Target, an anti-sigma factor antagonist from an Anaerolineales bacterium (possibly a single domain): MDIQIKQIDNIIIAHISGELNQKTSPALQERLIPLIQPDCKILLEMSNLSSLSSAGLRILLLLYRQINAGQGQVVLAGLTEMVEDTMSITGFLTFFTAYKTLDEGIAALRHNLIT

Starting minibinder, 94 residues: MKRIRIILKDNFIIIKSKDKKYIVYLYNADEGFEEVKKIALKLIENGESEIIFEPEDGDKKITQSKEDIVDIIDIMKEVYGGKKPDFKRIIRKN

Predicted structure:
């Protein structure tokens, strides 16, 4: 699993690639949790994420809860078919708004369209 | 042969394993997911090892190991938070 962090204005963009599972989830947690601040805006770009396990879902839920507790916003972009199906079946798409493209996700965060 | 099929319907979940079939109604989602978990664990005790989640109108299936099934169902219960799931949103639109 690889994580590349970029920032555009006040938006943190995390490009996540590979597999998100029990082995790899601690690295995601270590990289993203410290970036969570009050009113933060985070976009998870996941077009290169090939698999998502229950441990990965747990980390995403943790991130959502911490960001939401600080009145922040988190959105997803570029979900693969398999990852989208997993998140849809488990109900995660009621917490996370998923955009088809990175640009759509950025635009949504800039205009506070996530509510 | 050693699979549990968890079939997601509008108002209920069907659990199938070989010659066994269970229907769990989701009038109360928390109670419904607890019942699904109990049935799945019983089937795993009886030797089932692979779990397939099947949306009713979807063309894709999600395969989970028996080690993950309890965690996945518990996550669903947490995420849905007592609200009735809307499994029709699983249908892919092209």
């Amino acid at each position: 699993m690889d994580i590349q962090i970029k920032q555009i204005d006040n938006i943190i963009i995390a490009h996540i690639s590979g597999e998100l599972n029990q082995k790899t989830s601690p690295a995601l947690q270590e990289r993203l949790i410290p970036l969570i601040q009050p009113d933060c805006k985070i976009l998870l770009e996941m077009s290169n994420l090939s698999s998502l396990s229950s441990a990965g879902l747990r980390i995403l839920l943790l991130l959502y809860r911490q960001i939401n507790a600080g009145q922040g916003q988190v959105v997803l972009a570029g979900l693969t078919e398999m990852v989208e199906d997993t998140m849809s079946i488990t109900g995660f798409l009621t917490f996370f708004t998923a955009y088809k493209t990175l640009d759509e996700g950025i635009a949504a965060l800039r205009h506070n369209l996530i509510t | 042969m050693k699979r549990i099929r968890i079939i997601l319907k509008d108002n209920f979940i069907i659990i199938k394993s070989k010659d066994k079939k269970y229907i769990v109604y989701l009038y109360n989602a928390d109670e419904g997911f607890e019942e699904v978990k109990k049935i799945a664990l019983k089937l795993i005790e009886n030797g089932e090892s692979e779990i397939i989640f099947e949306p009713e109108d979807g063309d894709k299936k999600i395969t989970q190991s028996k080690e993950d099934i309890v965690d996945i169902i518990d996550i669903m219960k947490e995420v849905y938070g007592g609200k009735k799931p809307d499994f029709k949103r699983i249908i892919r639109k092209n």

The site on the target is mostly helical. It combines nonpolar residues (Leu57, Leu61, Ile89, Phe92, Phe95) with Ser54, the basic Arg58 and Arg65, and the acidic Glu81, Glu84 and Asp85. The binder meets it mainly through helix 2 and strands 4 and 5. All structures and binding effects here are model predictions, and experiments might show otherwise. Each trial is compared with the parent sequence, the best design up to that point.

Trial 1. Let's talk about Y80F. It is predicted to help binding. Tyr80, in binder helix 2, rests on the target's Thr90 and Gly91 and hydrogen-bonds to the Gly91 backbone. Phenylalanine lacks the hydroxyl and keeps no steady contact here, while binder Ile90 shifts from target Ser88 and Ile89 to Thr94. These contacts don't explain the gain. Y80F enters the parent sequence.

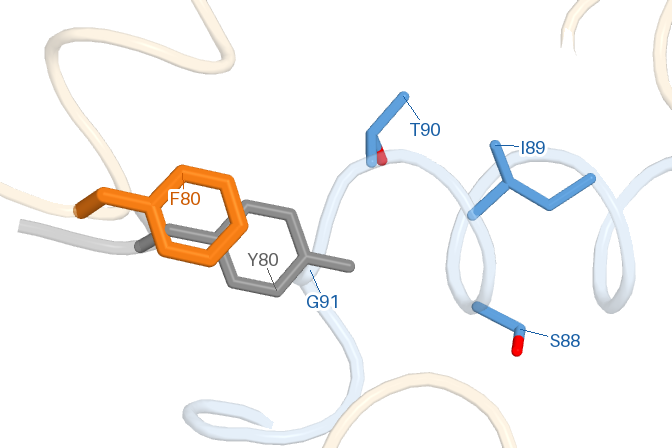
Y80F beside target residues Ser88 to Gly91, with the old side chain gray, the new one orange and the target's residues blue. Dashes in these pictures mark polar contacts in a single prediction; the discussion ignores those that don't recur across predictions.

Trial 2. For I75T, predicted binding is far lower. Ile75, also in helix 2, sits against the target's Ser54, Leu57, Arg58 and Phe92. Threonine is smaller and polar, probably a poor fit for this largely nonpolar patch, and no reliable pose emerges. Ile75 stays.

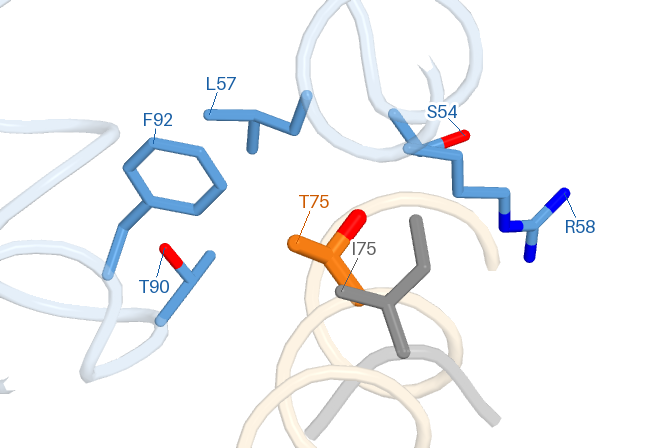
I75T with target Ser54, Leu57, Arg58 and Phe92.

Trial 3. When L8V and E56P are introduced, the modelled complex is weaker. In strand 1, Val8 packs against target Ile89, which Leu8 only grazes. Loop position 56 has no lasting contact either way. Binder Asp68 gains a hydrogen bond to target Ser54, while binder Ile62 loses target Thr86. The contacts give no clear cause, and both changes are dropped.

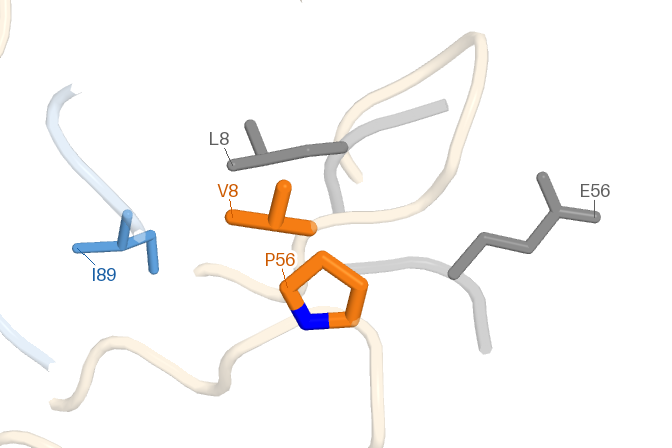
L8V and E56P with target Ile89.

Trial 4. Should the binder carry K60R and E78K, its predicted affinity will fall sharply. Lys60 in strand 5 lies against target Asp85, and Glu78 in helix 2 forms a salt bridge with target Arg58. The variant cannot be placed confidently. A positive charge facing that arginine is the likelier culprit, though the pair doesn't isolate it. Neither change is kept.

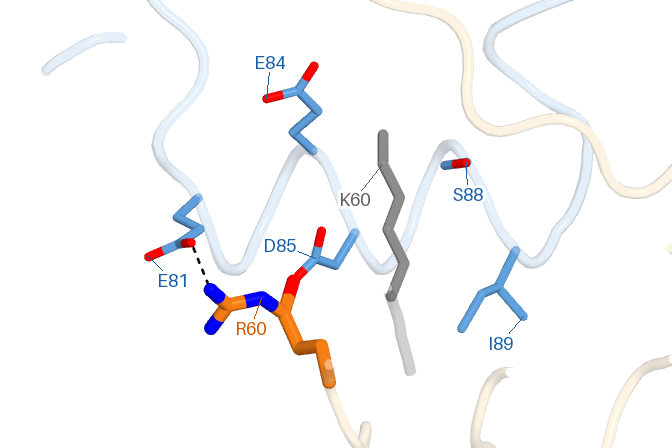
K60R with target Glu84, Asp85, Ser88 and Ile89.

Trial 5. Bottom line on D68E and I72T: improved predicted binding. Both lie in helix 2. Asp68 brushes target Ser54, and the longer glutamate also brushes Ser53. Thr72 trades isoleucine's packing on Ser54 for light contact with Ser54 and Thr90. Polar side chains may suit this hydroxyl-rich edge, but neither change can be credited alone. Both join the parent sequence.

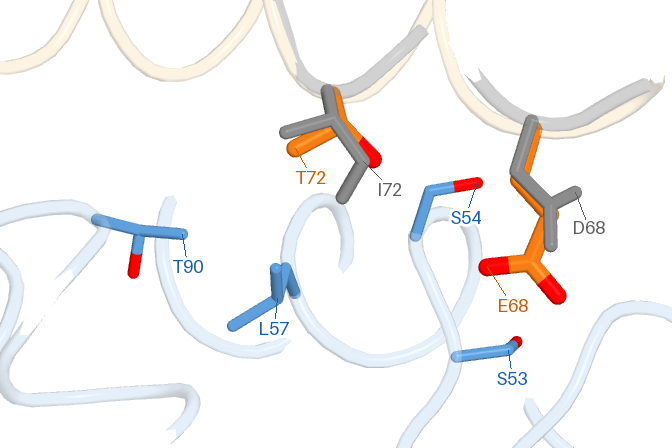
I72T and D68E with target Ser53, Ser54 and Thr90.

Trial 6. Let's talk about I75M and F80Y. They are predicted to hurt binding badly. Met75 touches the same target residues as Ile75, and Tyr80 rests on Gly91 as Phe80 now does. Binder Lys60 gains a salt bridge to target Glu81, but helix 3 loses packing on target Thr94 and Ile89. Flexible methionine may fit less snugly, and restoring tyrosine undoes an earlier gain. The parent sequence stands.

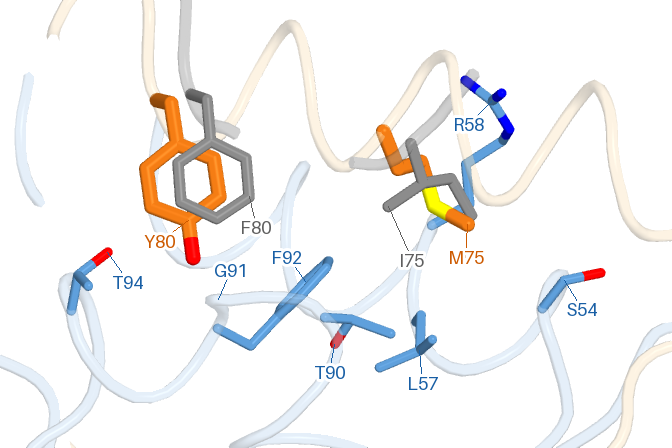
I75M and F80Y with target Leu57, Arg58, Gly91 and Phe92.

Trial 7. For I75Y and F80Q, computed binding is much lower, with no dependable pose. Tyrosine may be too bulky for the space Ile75 fills beside target Leu57 and Phe92, and glutamine removes the ring lying over target Gly91. Both are discarded.

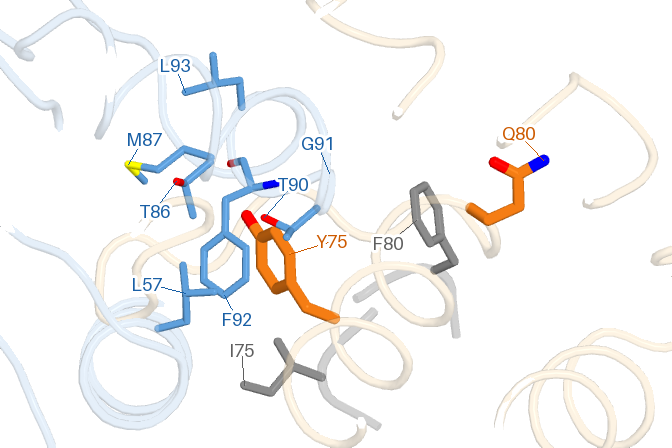
I75Y and F80Q laid onto the parent's pose, with target Leu57, Gly91 and Phe92.

Trial 8. When E68A and D71E are introduced, the predicted complex is far weaker and its pose uncertain. Asp71 in helix 2 hydrogen-bonds to target Ser54 and pairs with Arg58. Glutamate keeps the charge but may overreach these partners, while Ala68 removes a polar group near the target's serines. Neither goes forward.

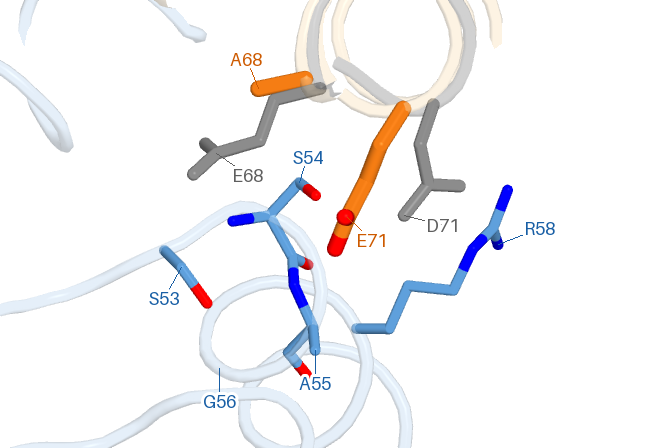
D71E and E68A laid onto the parent's pose, with target Ser53, Ser54 and Arg58.

Trial 9. Should the binder carry K60L and I75L, its expected affinity will drop steeply. No trustworthy pose is found. Leu60 removes the positive charge beside target Asp85, and Leu75 keeps isoleucine's size but branches differently against target Leu57 and Phe92. Either could be responsible, and both are dropped.

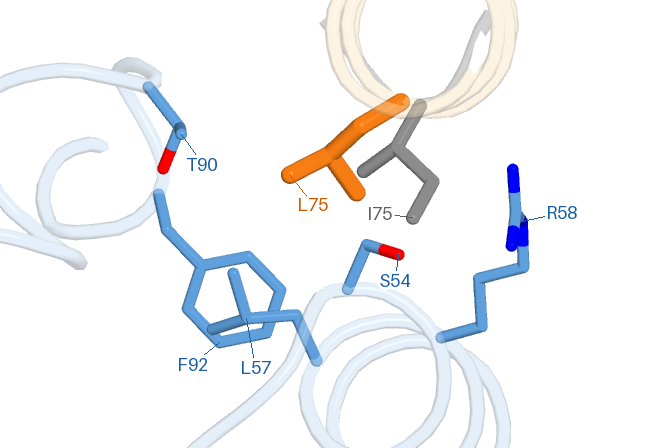
I75L with target Ser54, Leu57, Arg58 and Phe92.

Trial 10. Bottom line on E68L and F80S: much poorer predicted binding, without a settled pose. Leucine puts a nonpolar group by the target's Ser53 and Ser54, and serine is probably too small to cover target Gly91. The parent sequence is unchanged.

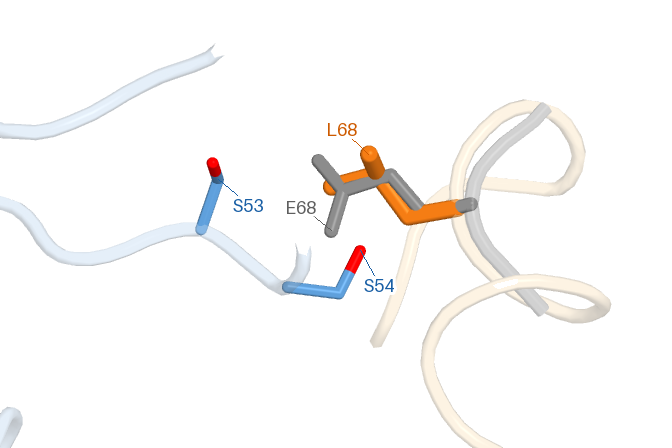
E68L with target Ser53 and Ser54.

Trial 11. Let's talk about K83N. It is predicted to hurt binding greatly. Lys83 lies in a binder loop with no steady hold on the target, yet the asparagine variant has no reliable pose. Contacts don't account for this. Lys83 stays.

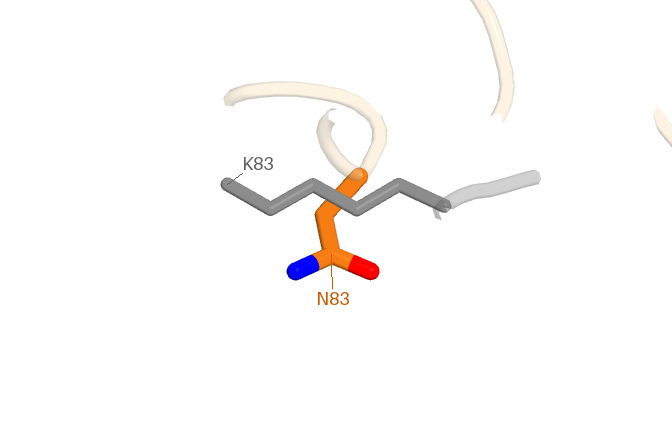
K83N laid onto the parent's pose, with no target residue near enough to draw.

Trial 12. For E68V and K93L, predicted binding is far lower and the placement doubtful. The binder's Lys93, in a loop, hydrogen-bonds to the backbone of the target's Leu93, which a leucine side chain cannot do. Val68 is nonpolar beside the target's serines and tends to be unfavorable in helices. Neither is retained.

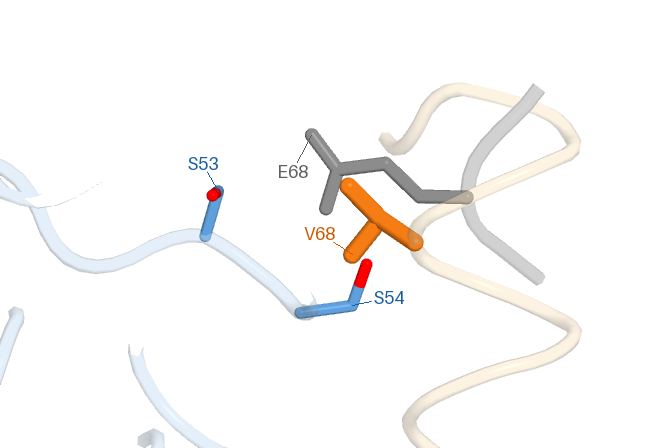
E68V laid onto the parent's pose, with target Ser53 and Ser54.

Trial 13. When G82I is introduced, the modelled complex is much weaker, with no convincing pose. Gly82 makes no steady target contact. It sits in the loop after helix 2, which may need backbone angles that isoleucine adopts poorly. Gly82 stays.

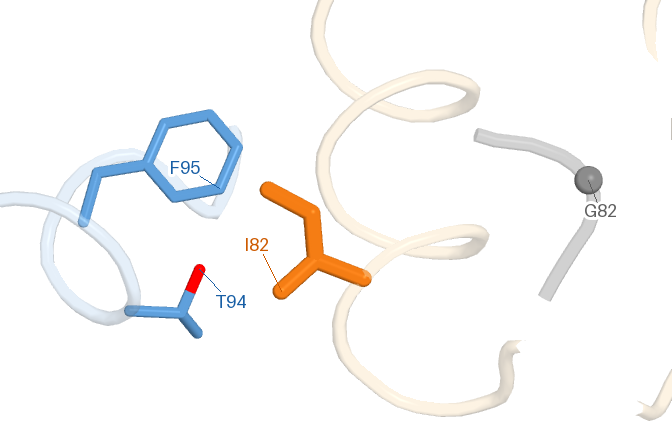
G82I laid onto the parent's pose, with target Thr94 and Phe95.

Trial 14. Should the binder carry P55S and K60R, its predicted affinity will rise substantially. In strand 4, Ser55 gives up proline's faint contact with target Ile89. Where Lys60 only leans on target Asp85, Arg60 forms salt bridges with Glu84 and Asp85, hydrogen-bonds to Ser88 and packs on Ile89. Binder Leu8, Ile91 and Lys93 also gain contacts with target Ile89, Ser88 and Glu81, respectively. Arginine's broad guanidinium group plausibly suits this acidic patch, which would point to E78K in trial 4, but P55S may contribute too. Both enter the parent sequence.

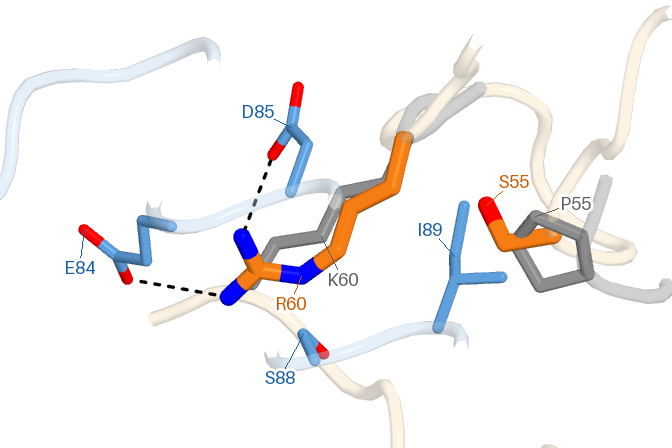
K60R and P55S with target Glu84, Asp85, Ser88 and Ile89.

Trial 15. Bottom line on A29L and I90R: poorer predicted binding. Position 29 in helix 1 has no steady target contact before or after. In helix 3, Ile90 packs on target Thr94, whereas Arg90 merely skims Leu93, and neighboring Ile91 loses target Ser88 and Ile89. The charged side chain may unseat this helix. Both changes are dropped.

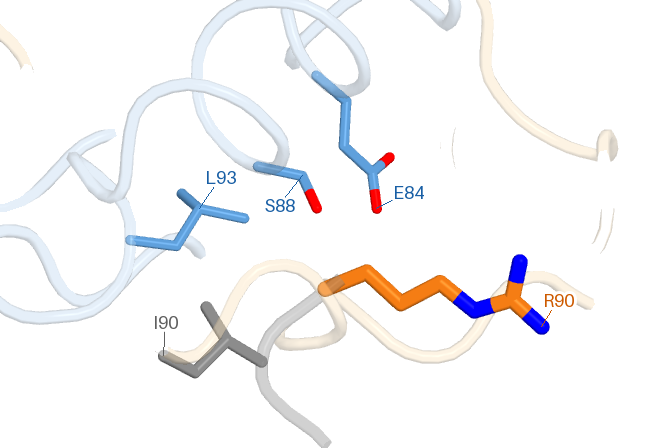
I90R with the old binder laid onto the new pose, beside target Glu84, Ser88 and Leu93.

Trial 16. Let's talk about G82I in the updated parent sequence. It is again predicted to hurt binding severely. Ile82 now reaches target Tyr64 and Phe95, but binder Arg60 loses target Ser88, and binder Leu8 loses target Ile89. A strained loop may shift the whole binder, outweighing the new packing. Glycine is kept.

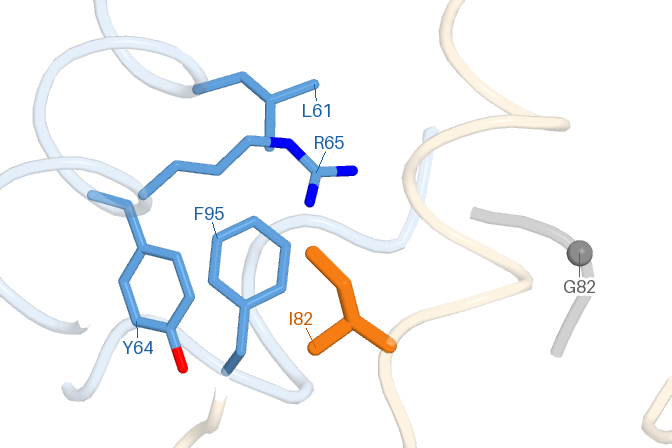
G82I with the old binder laid onto the new pose, beside target Tyr64 and Phe95.

Trial 17. For V79A and K83N, computed binding is far lower. Val79 in helix 2 nestles against the target's Gly91, Phe92 and Phe95. Ala79 keeps the phenylalanines and adds Leu61 but loses Gly91, and position 83 still has no steady contact. Binder Ile91 and Lys93 lose their hold on target Ser88, Ile89 and Glu81. Alanine may underfill the space, but K83N also fared badly alone. Neither is kept.

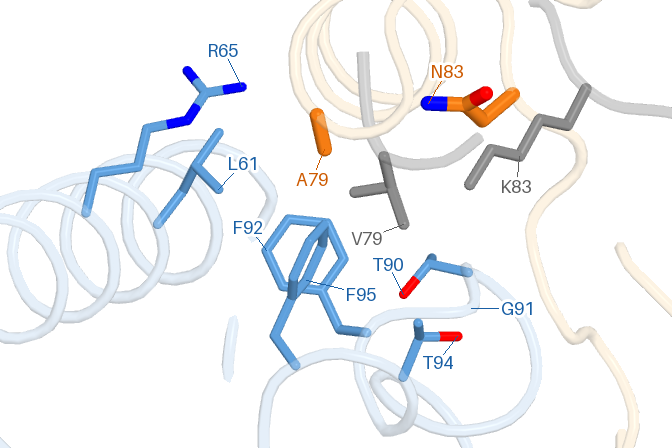
V79A and K83N with target Leu61, Gly91, Phe92 and Phe95.

Trial 18. When F53L and V79K are introduced, the predicted complex is much weaker. Phe53 in strand 4 packs on target Ile89, which the smaller leucine hardly reaches. Lys79 keeps valine's contacts and adds hydrogen bonds to target Thr94 and the Gly91 backbone. However, binder Glu78 loses target Arg65, and binder Arg60 and Ile91 lose hydrogen bonds to target Ser88. A charge beside the target's phenylalanines may be costly, as may the lost ring. Both changes are dropped.

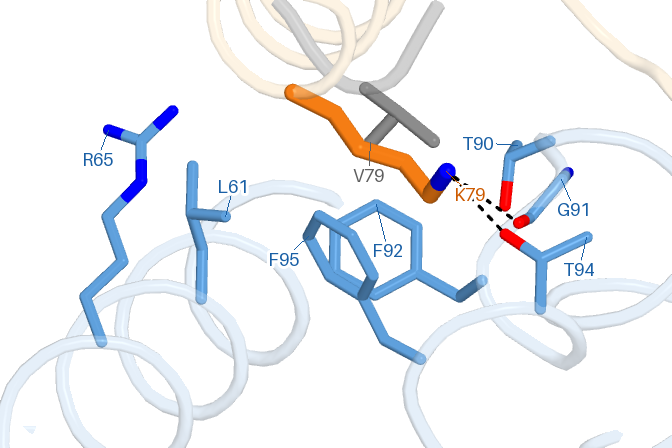
V79K with target Gly91, Phe92, Thr94 and Phe95.

The best design comes from trial 14 and carries P55S, K60R, D68E, I72T and Y80F. It has a confidently modelled interface and is predicted to bind far better than the start.

Final sequence: MKRIRIILKDNFIIIKSKDKKYIVYLYNADEGFEEVKKIALKLIENGESEIIFESEDGDRKITQSKEEIVDTIDIMKEVFGGKKPDFKRIIRKN

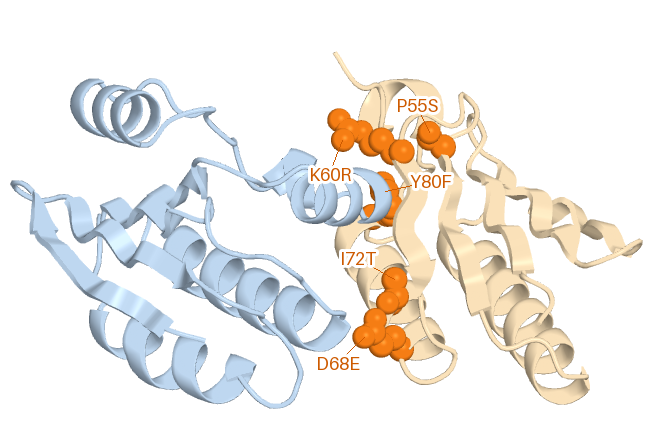
The final complex, with the target pale blue, the binder pale orange and side chains that differ from the start as orange spheres.

For this target, the predictions favor branched nonpolar side chains on binder helix 2: Ile75 against the target's Leu57 and Phe92, and Val79 against its Phe92 and Phe95, with Phe80 over its Gly91. The binder's Leu8, Phe53, Ile62 and Ile91 gather around target Ile89, and binder Ile90 rests on target Thr94. Around this packing they favor complementary charges: binder Asp71 and Glu78 toward the target's arginines, and binder Arg60 (gained together with Ser55) and Lys93 toward its acidic patch. Polar Glu68 and Thr72 appear to suit the edge near target Ser54.

The predictions argue against threonine at binder position 75, isoleucine at 82 and asparagine at 83, each tested alone. With less certainty, since these come in pairs, they also disfavor other replacements for Ile75, a positive charge at 78, a smaller or charged residue at 79, arginine at 90 and nonpolar residues at 68.